# Designing an antibody against a DUF302 protein

The target was a DUF302 domain-containing protein from Bacteroidota.

Target sequence: MENDFLLPVTFQGKEREFPVRFLNYGYSSKLEVEIDGTKILFEPDEERNWRALISYEDLVANKNISRELLEAVAGVIEEITK

Starting antibody Fv, with the heavy and light chains each numbered sequentially: VH: QVQLQESGPGLVAPSQSLSITCTVSGFLLKLAKINWVRQPPGKGLEWLGMIGVSGKTGYNSALKSRLSISKDNSKSQVFLKMNSLHTDDTARYYCARATTHTKLYWGQGTTLTVSS VL: DIVLTQSPASLSASVGETVTITCRASGNIDNILAWYQQKQGKSPQLLVYYASNLEDGVPSRFSGSGSGTQYSLKINSLQPEDFGSYYCQHSDVYSLTFGGGTKLEIK

Co-folded model of the target and the binder:
Amino acid sequence: MENDFLLPVTFQGKEREFPVRFLNYGYSSKLEVEIDGTKILFEPDEERNWRALISYEDLVANKNISRELLEAVAGVIEEITK
Amino acid sequence: QVQLQESGPGLVAPSQSLSITCTVSGFLLKLAKINWVRQPPGKGLEWLGMIGVSGKTGYNSALKSRLSISKDNSKSQVFLKMNSLHTDDTARYYCARATTHTKLYWGQGTTLTVSS
Amino acid sequence: DIVLTQSPASLSASVGETVTITCRASGNIDNILAWYQQKQGKSPQLLVYYASNLEDGVPSRFSGSGSGTQYSLKINSLQPEDFGSYYCQHSDVYSLTFGGGTKLEIK
Repeated sequence: MENDFLLPVTFQGKEREFPVRFLNYGYSSKLEVEIDGTKILFEPDEERNWRALISYEDLVANKNISRELLEAVAGVIEEITK
Repeated sequence: QVQLQESGPGLVAPSQSLSITCTVSGFLLKLAKINWVRQPPGKGLEWLGMIGVSGKTGYNSALKSRLSISKDNSKSQVFLKMNSLHTDDTARYYCARATTHTKLYWGQGTTLTVSS
Repeated sequence: DIVLTQSPASLSASVGETVTITCRASGNIDNILAWYQQKQGKSPQLLVYYASNLEDGVPSRFSGSGSGTQYSLKINSLQPEDFGSYYCQHSDVYSLTFGGGTKLEIK
């Protein structure tokens, strides 16, 4: 099964696509999303809500990546994975 | 393993319509962006159109009035329809999956000849 | 819509020579550019993605470079198996375009 795909996300009225890779460990699953060259991990919680795993330093260093964008990406991930 | 396989009529008369099916396996079509590309004999690659994850489509503006792309996620099939064929539409037709902004993975293609 | 202008349209070179193929975009494409090799009767095969990243299994004599609107594919020390056609490609959310192609013939 191929692990890579393009995730379509509408954010602030604009449609963008982000490369995604499934990372499947025997005990957990994560998604690696590439946003403007930066790879950001997303993981589900116990209720299958998804969140970005990003450090403060990475967020500050990547001005193109807002918390609001990451929340939009997580929302689309939740829609396609349920 | 990822596979894309095109199937079509092979030979069609002018003014008729083309219908080609791309059957995919090894990935979920509902998570895929699929492009259609053709190549006339001895000529370059020409993008025809695409269908995205949401079912939204985009088309080559020069051909848009004659093209329709649709899919059936449950059958893992993508469909290309082209109307009002002329001999200039003779080409090898490919479906191709986009996995990143620049990477395409291609089927083997199927040849269409438009001739009486 | 982005237009890719590829040059030259055809090229003859000897084994061992170095050649460069260029691709110019009508607007900035931010390195969203790929290079494909197509041998007669075969599907196109990816060589380079994101302008400069070599696809796994592609010989290191191939390299891509460029930024903005100007991109190049360089083939060092040509081998007999390198003849064929070469295409650059760019894509957006609802569109995709190819350069016109370069036919490389080995003398």

All structures and outcomes here were predicted by a structural model, and none was verified by experiment.

1. Once heavy Arg97→Tyr was in the sequence, predicted affinity was essentially unchanged. In the starting design, this CDR-H3 arginine rested against target Glu2 and hydrogen-bonded to the backbone of target Asp4. Tyrosine did both jobs, while heavy Thr99 also came to lie against Glu2. A positive charge was apparently not required here, and the starting design remained the running best.

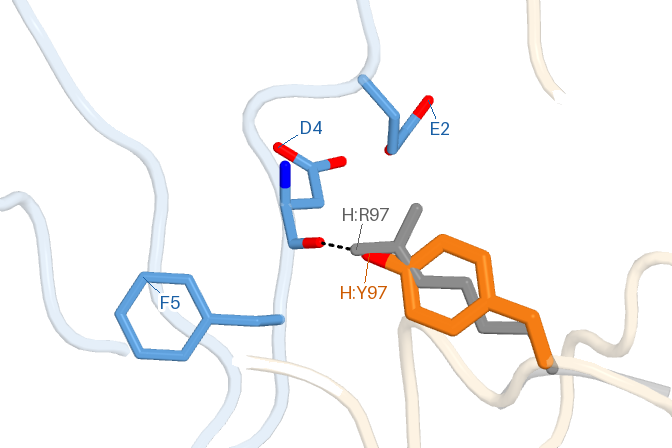
Heavy Arg97→Tyr near target Glu2, Asp4 and Phe5, with the old side chain in gray, the new one in orange and the target's residues in blue. These views use one predicted model apiece and draw its polar contacts as dashes; the text follows the consensus of the predictions, so the two can differ.

2. As far as modelled binding went, heavy Arg97→Met was neutral. Methionine, whose side chain cannot donate a hydrogen bond, made no lasting contact, and the backbone hydrogen bond between heavy Gly26 and target Glu2 also disappeared. Meanwhile, heavy Phe27 settled against target Phe5 and heavy Thr99 against target Asp4, which may have offset the losses. The mutation was not kept.

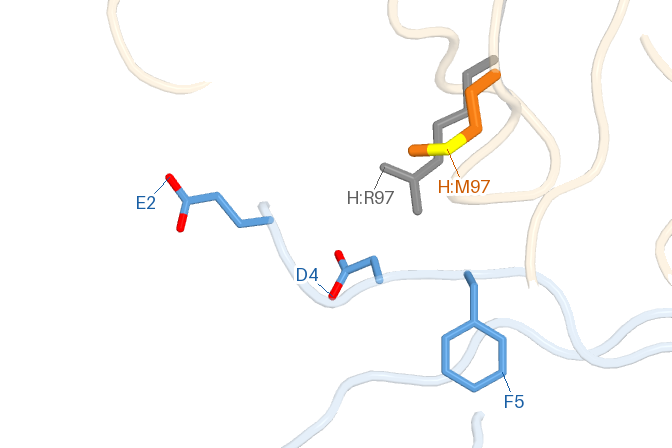
Heavy Arg97→Met, shown with target Glu2, Asp4 and Phe5.

3. Heavy Leu31→Gln was worth a look, because it severely impaired predicted binding. The CDR-H1 leucine had lain against the ring of target Phe5, whereas with glutamine the antibody could not be placed reliably on the target. A polar amide was probably a poor partner for that hydrophobic surface, so the leucine stayed.

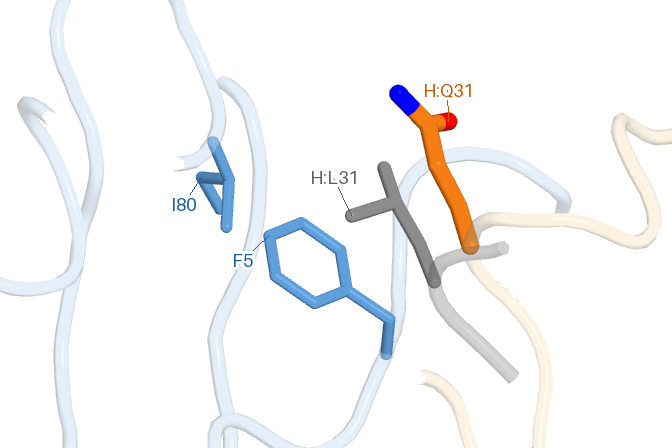
Heavy Leu31→Gln beside target Phe5 and Ile80.

4. The bottom line on heavy Phe27→Glu with light Asp92→Arg: computed binding was about the same. Both positions were peripheral. In CDR-H1, the phenylalanine had grazed target Met1 and Glu2, and glutamate grazed only Glu2. In CDR-L3, the aspartate had brushed target Glu17, and arginine found no steady partner despite its complementary charge. The antibody shifted, bringing heavy Thr100 against target Asp4 but breaking the hydrogen bonds from heavy Gly26 and His101 to the target's backbone. Neither mutation was carried forward.

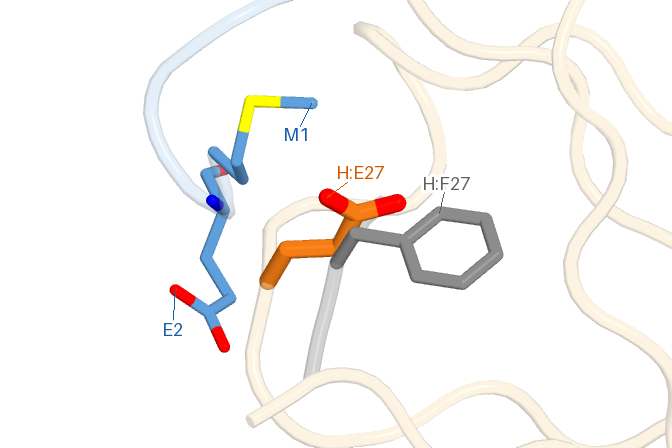
Heavy Phe27→Glu near target Met1 and Glu2.

5. With heavy Gly26→Val and heavy Thr99→Phe in the sequence, expected affinity was far lower. Gly26, in CDR-H1, had bonded backbone to backbone with target Glu2, while Thr99, in CDR-H3, had skimmed target Asp4, Phe5 and Leu6. The new design had no trustworthy binding geometry. Valine may have disfavored a backbone shape that glycine allowed, or phenylalanine may have been too bulky, but the two effects could not be separated. Both mutations were dropped.

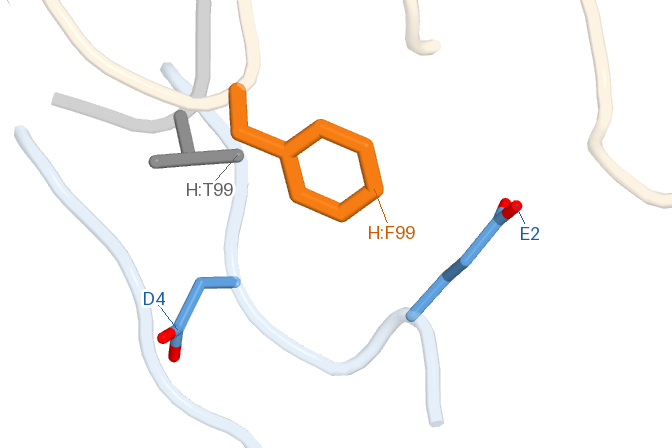
Heavy Thr99→Phe, shown with target Glu2 and Asp4.

6. For predicted binding, the pairing of heavy Arg97→Trp and heavy Ala98→Lys was strongly detrimental. The arginine had engaged target Glu2 and Asp4, and its CDR-H3 neighbor had just reached target Leu6. Afterwards, the model could not settle on a complex. Since tyrosine and methionine had been tolerated at position 97, losing arginine was an unlikely explanation by itself. Crowding by tryptophan, or by a long, charged lysine in an alanine's space, seemed more plausible. The running best did not change.

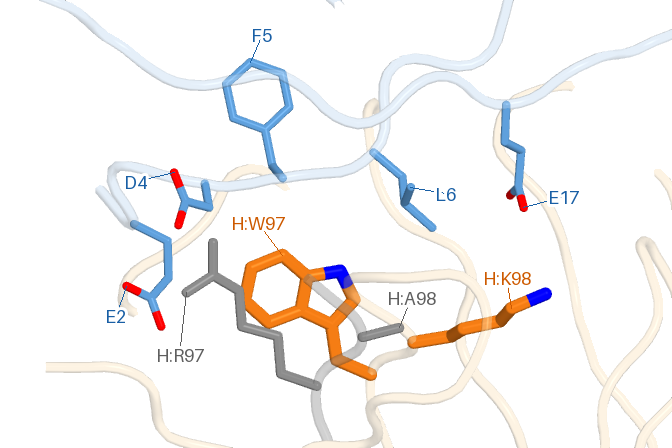
Heavy Arg97→Trp and Ala98→Lys among target Glu2, Asp4, Phe5, Leu6 and Glu17.

7. Heavy Lys56→Arg was instructive, because it hardly moved modelled binding. The CDR-H2 lysine had formed a salt bridge with target Glu15, and arginine formed the same bridge. Either positive side chain seemed to suit this carboxylate, and the lysine was retained.

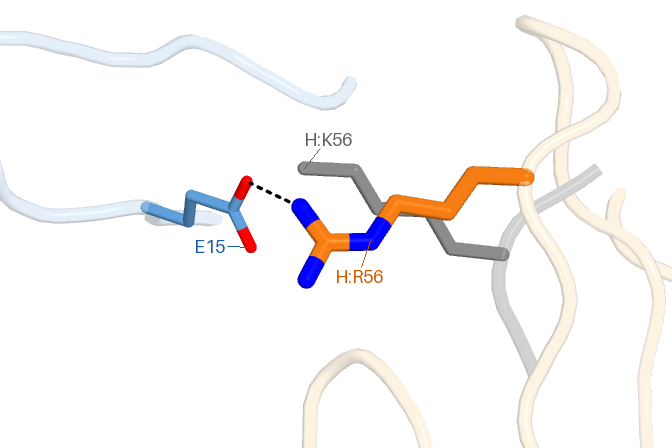
Heavy Lys56→Arg beside target Glu15.

8. The verdict on heavy Gly26→Lys with heavy Lys33→Leu: much poorer predicted binding. Both CDR-H1 residues had made polar contacts, Gly26 with the backbone of target Glu2 and Lys33 through a salt bridge to target Glu17, against which it also lay. No dependable arrangement emerged for the mutant. Leucine could not replace that charge pairing, a likely cost, though losing the glycine may have mattered too. The pair was discarded.

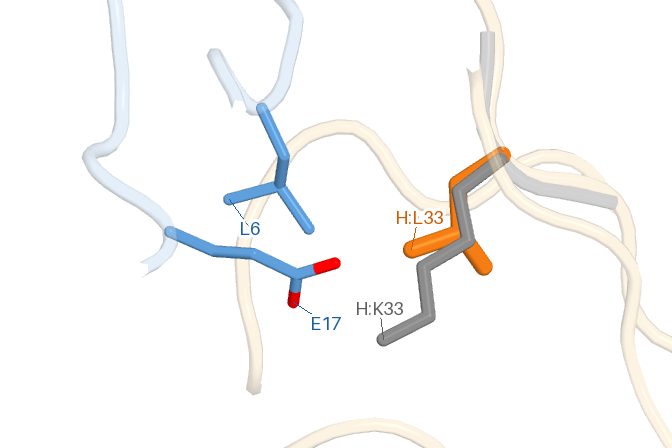
Heavy Lys33→Leu near target Leu6 and Glu17.

9. Once heavy Gly26→Lys and light Asp92→Phe were in place, computed affinity was lower. The glycine had hydrogen-bonded to target Glu2, the aspartate had only brushed target Glu17, and their replacements' contacts were too uncertain to read. Every design so far that replaced Gly26 had fared worse, suggesting that its small size or flexibility mattered, although a second mutation had always accompanied it. Neither change was kept.

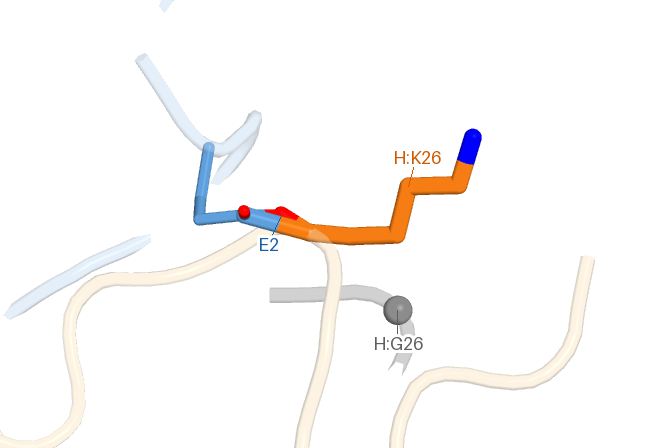
Heavy Gly26→Lys beside target Glu2.

10. As far as predicted binding went, heavy Thr99→Ile with light Tyr94→Trp was detrimental. The threonine had made only glancing contacts, but the CDR-L3 tyrosine had leaned on target Glu15 and hydrogen-bonded to it. The mutant's position on the target was unclear. Trading the tyrosine's hydroxyl for a larger ring system may have hurt, as may putting a hydrophobic side chain near target Asp4 at heavy position 99. The starting design was still the running best.

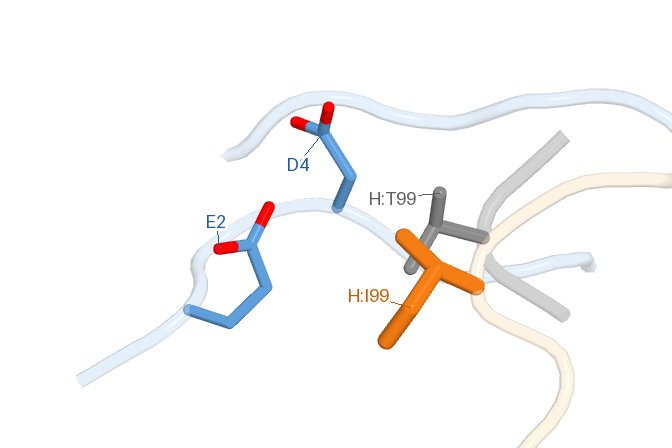
Heavy Thr99→Ile near target Glu2 and Asp4.

11. Heavy Lys30→Leu with light Tyr50→Leu deserved a look, because it left expected binding roughly where it was. Neither original residue, in CDR-H1 and CDR-L2 respectively, had held a steady contact, and of the new leucines only the heavy one reached the target, grazing Ile80. Elsewhere, heavy Leu31 met target Phe22, heavy Thr100 met target Asp4, and heavy Arg97 formed a salt bridge with target Glu2. However, hydrogen bonds were lost from heavy His101 to target Glu17 and from light Tyr94 to target Glu15. Gains and losses seemingly cancelled, and the mutations were set aside.

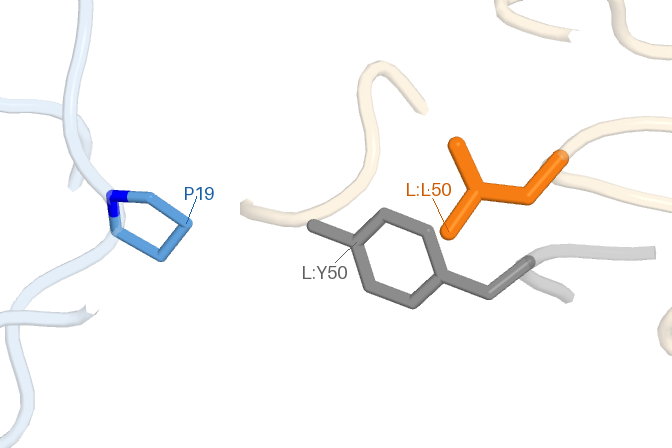
Light Tyr50→Leu, shown with target Pro19.

12. The bottom line on heavy Leu31→Pro with heavy Thr100→Ser: improved binding in the model. Proline lay against target Phe5 as leucine had, and serine, in CDR-H3, brushed target Leu6 as threonine had. The differences appeared elsewhere. Heavy Lys30 hydrogen-bonded to the backbone of target Ile80 and heavy Val53 nestled against that residue, while light Tyr94 lost its hydrogen bond to target Glu15. Unlike glutamine, proline kept position 31 nonpolar, and it may also have stiffened the loop, but neither mutation could be credited alone. Both went into the new running best.

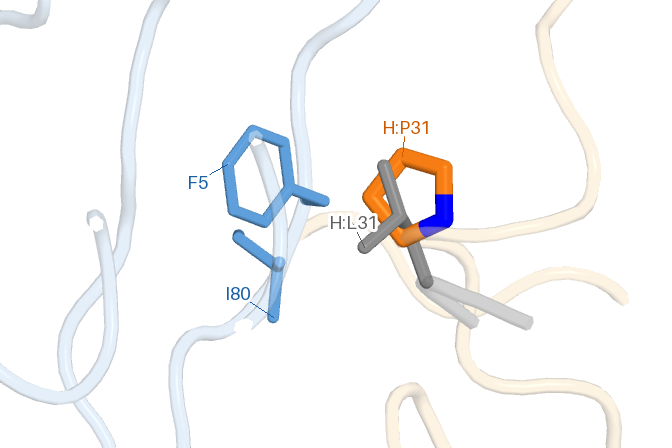
Heavy Leu31→Pro beside target Phe5 and Ile80.

13. Once heavy Thr99→Asn and light Val93→Ile were added, predicted affinity was far higher. Asparagine still skimmed target Asp4 and Leu6, though no longer Phe5, and the CDR-L3 isoleucine covered target Glu15, Arg16 and Glu17, just as valine had. Around them, target Asp4 gained a salt bridge with heavy Arg97 and a hydrogen bond from the backbone of heavy Ser100, and heavy Leu28 came against target Phe22. Asparagine may have helped CDR-H3 close around Asp4, or the larger isoleucine may have seated the antibody more snugly. The design became the running best with both mutations.

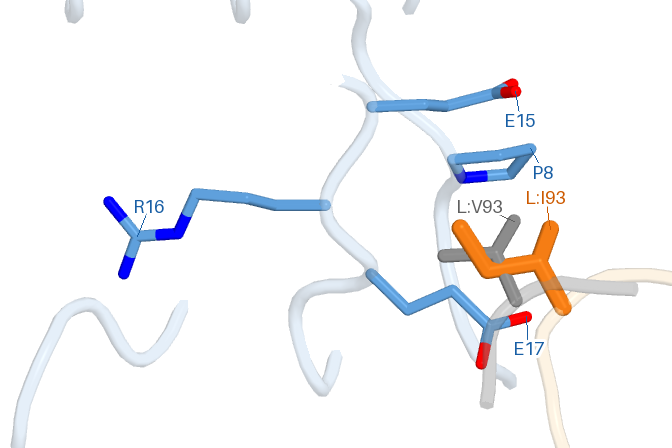
Light Val93→Ile among target Pro8, Glu15, Arg16 and Glu17.

14. In terms of modelled binding, heavy Phe27→Leu with heavy Ser100→His was highly detrimental. In the running best, Phe27 pressed against target Glu2, which leucine scarcely reached. Histidine preserved the serine's contacts with target Asp4, Phe5 and Pro19, including a side-chain hydrogen bond to Asp4, but lost the bond from its own backbone to that residue. Heavy Lys30 also lost its hydrogen bond to target Ile80, although heavy Arg97 gained a salt bridge with Glu2. The bulkier histidine may have displaced the loop, or the thinner packing at position 27 may have been responsible. Neither was adopted.

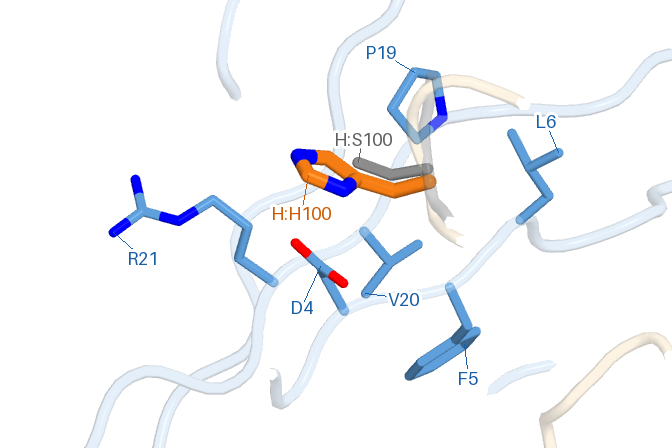
Heavy Ser100→His among target Asp4, Phe5, Leu6, Pro19, Val20 and Arg21.

15. Heavy Thr102→Arg was worth a look, because it improved predicted binding. The CDR-H3 threonine had only just reached target Leu6. Arginine lay against that leucine and formed a salt bridge with target Glu17, so its long aliphatic stem and charged tip appeared well matched to this mixed surface. Target Glu2 also gained a salt bridge with heavy Arg97, plus a hydrogen bond and packing from heavy Tyr105. As the only change, this mutation could take the credit, and it joined the running best.

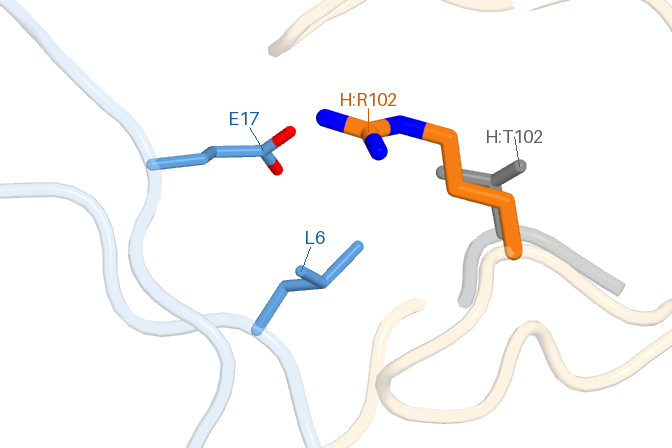
Heavy Thr102→Arg beside target Leu6 and Glu17.

The best design overall combined heavy Leu31→Pro, Thr99→Asn, Thr100→Ser and Thr102→Arg with light Val93→Ile. It was predicted to bind far better than the starting antibody, and its interface was modelled with confidence.

Final sequence: VH: QVQLQESGPGLVAPSQSLSITCTVSGFLLKPAKINWVRQPPGKGLEWLGMIGVSGKTGYNSALKSRLSISKDNSKSQVFLKMNSLHTDDTARYYCARANSHRKLYWGQGTTLTVSS VL: DIVLTQSPASLSASVGETVTITCRASGNIDNILAWYQQKQGKSPQLLVYYASNLEDGVPSRFSGSGSGTQYSLKINSLQPEDFGSYYCQHSDIYSLTFGGGTKLEIK

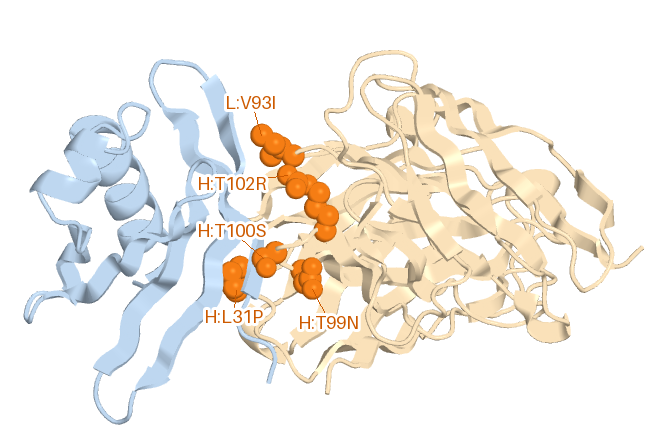
The whole final complex, with the target in pale blue, the antibody in pale orange and the side chains that differ from the start as orange spheres.

Taken together, the predictions favored a binder that met the target's acidic residues with positive charges and hydrogen bonds. In the final design, heavy Lys33 and Arg102 paired with target Glu17, while light Tyr94 hydrogen-bonded to target Glu15. Heavy Arg97 bridged target Glu2 and Asp4, although it had been replaceable in the starting design. The backbone of heavy Gly26 and the side chain of heavy Tyr105 also held Glu2, and the small, polar heavy Ser100 held Asp4.

They also favored compact nonpolar side chains for packing: heavy Pro31 on target Phe5, heavy Val53 on target Pro8 and Ile80, and light Ile93 along the target strand from Glu15 to Glu17. Heavy Lys30 added hydrogen bonds to the backbone of target Ile80 and Lys82.

The clearest thing to avoid was a polar glutamine at heavy position 31. With less certainty, because these mutations came in pairs, the predictions argued against replacing heavy Gly26, heavy Lys33 or light Tyr94, and against crowding heavy positions 97 to 100, where the best design followed its arginine with the modestly sized alanine, asparagine and serine.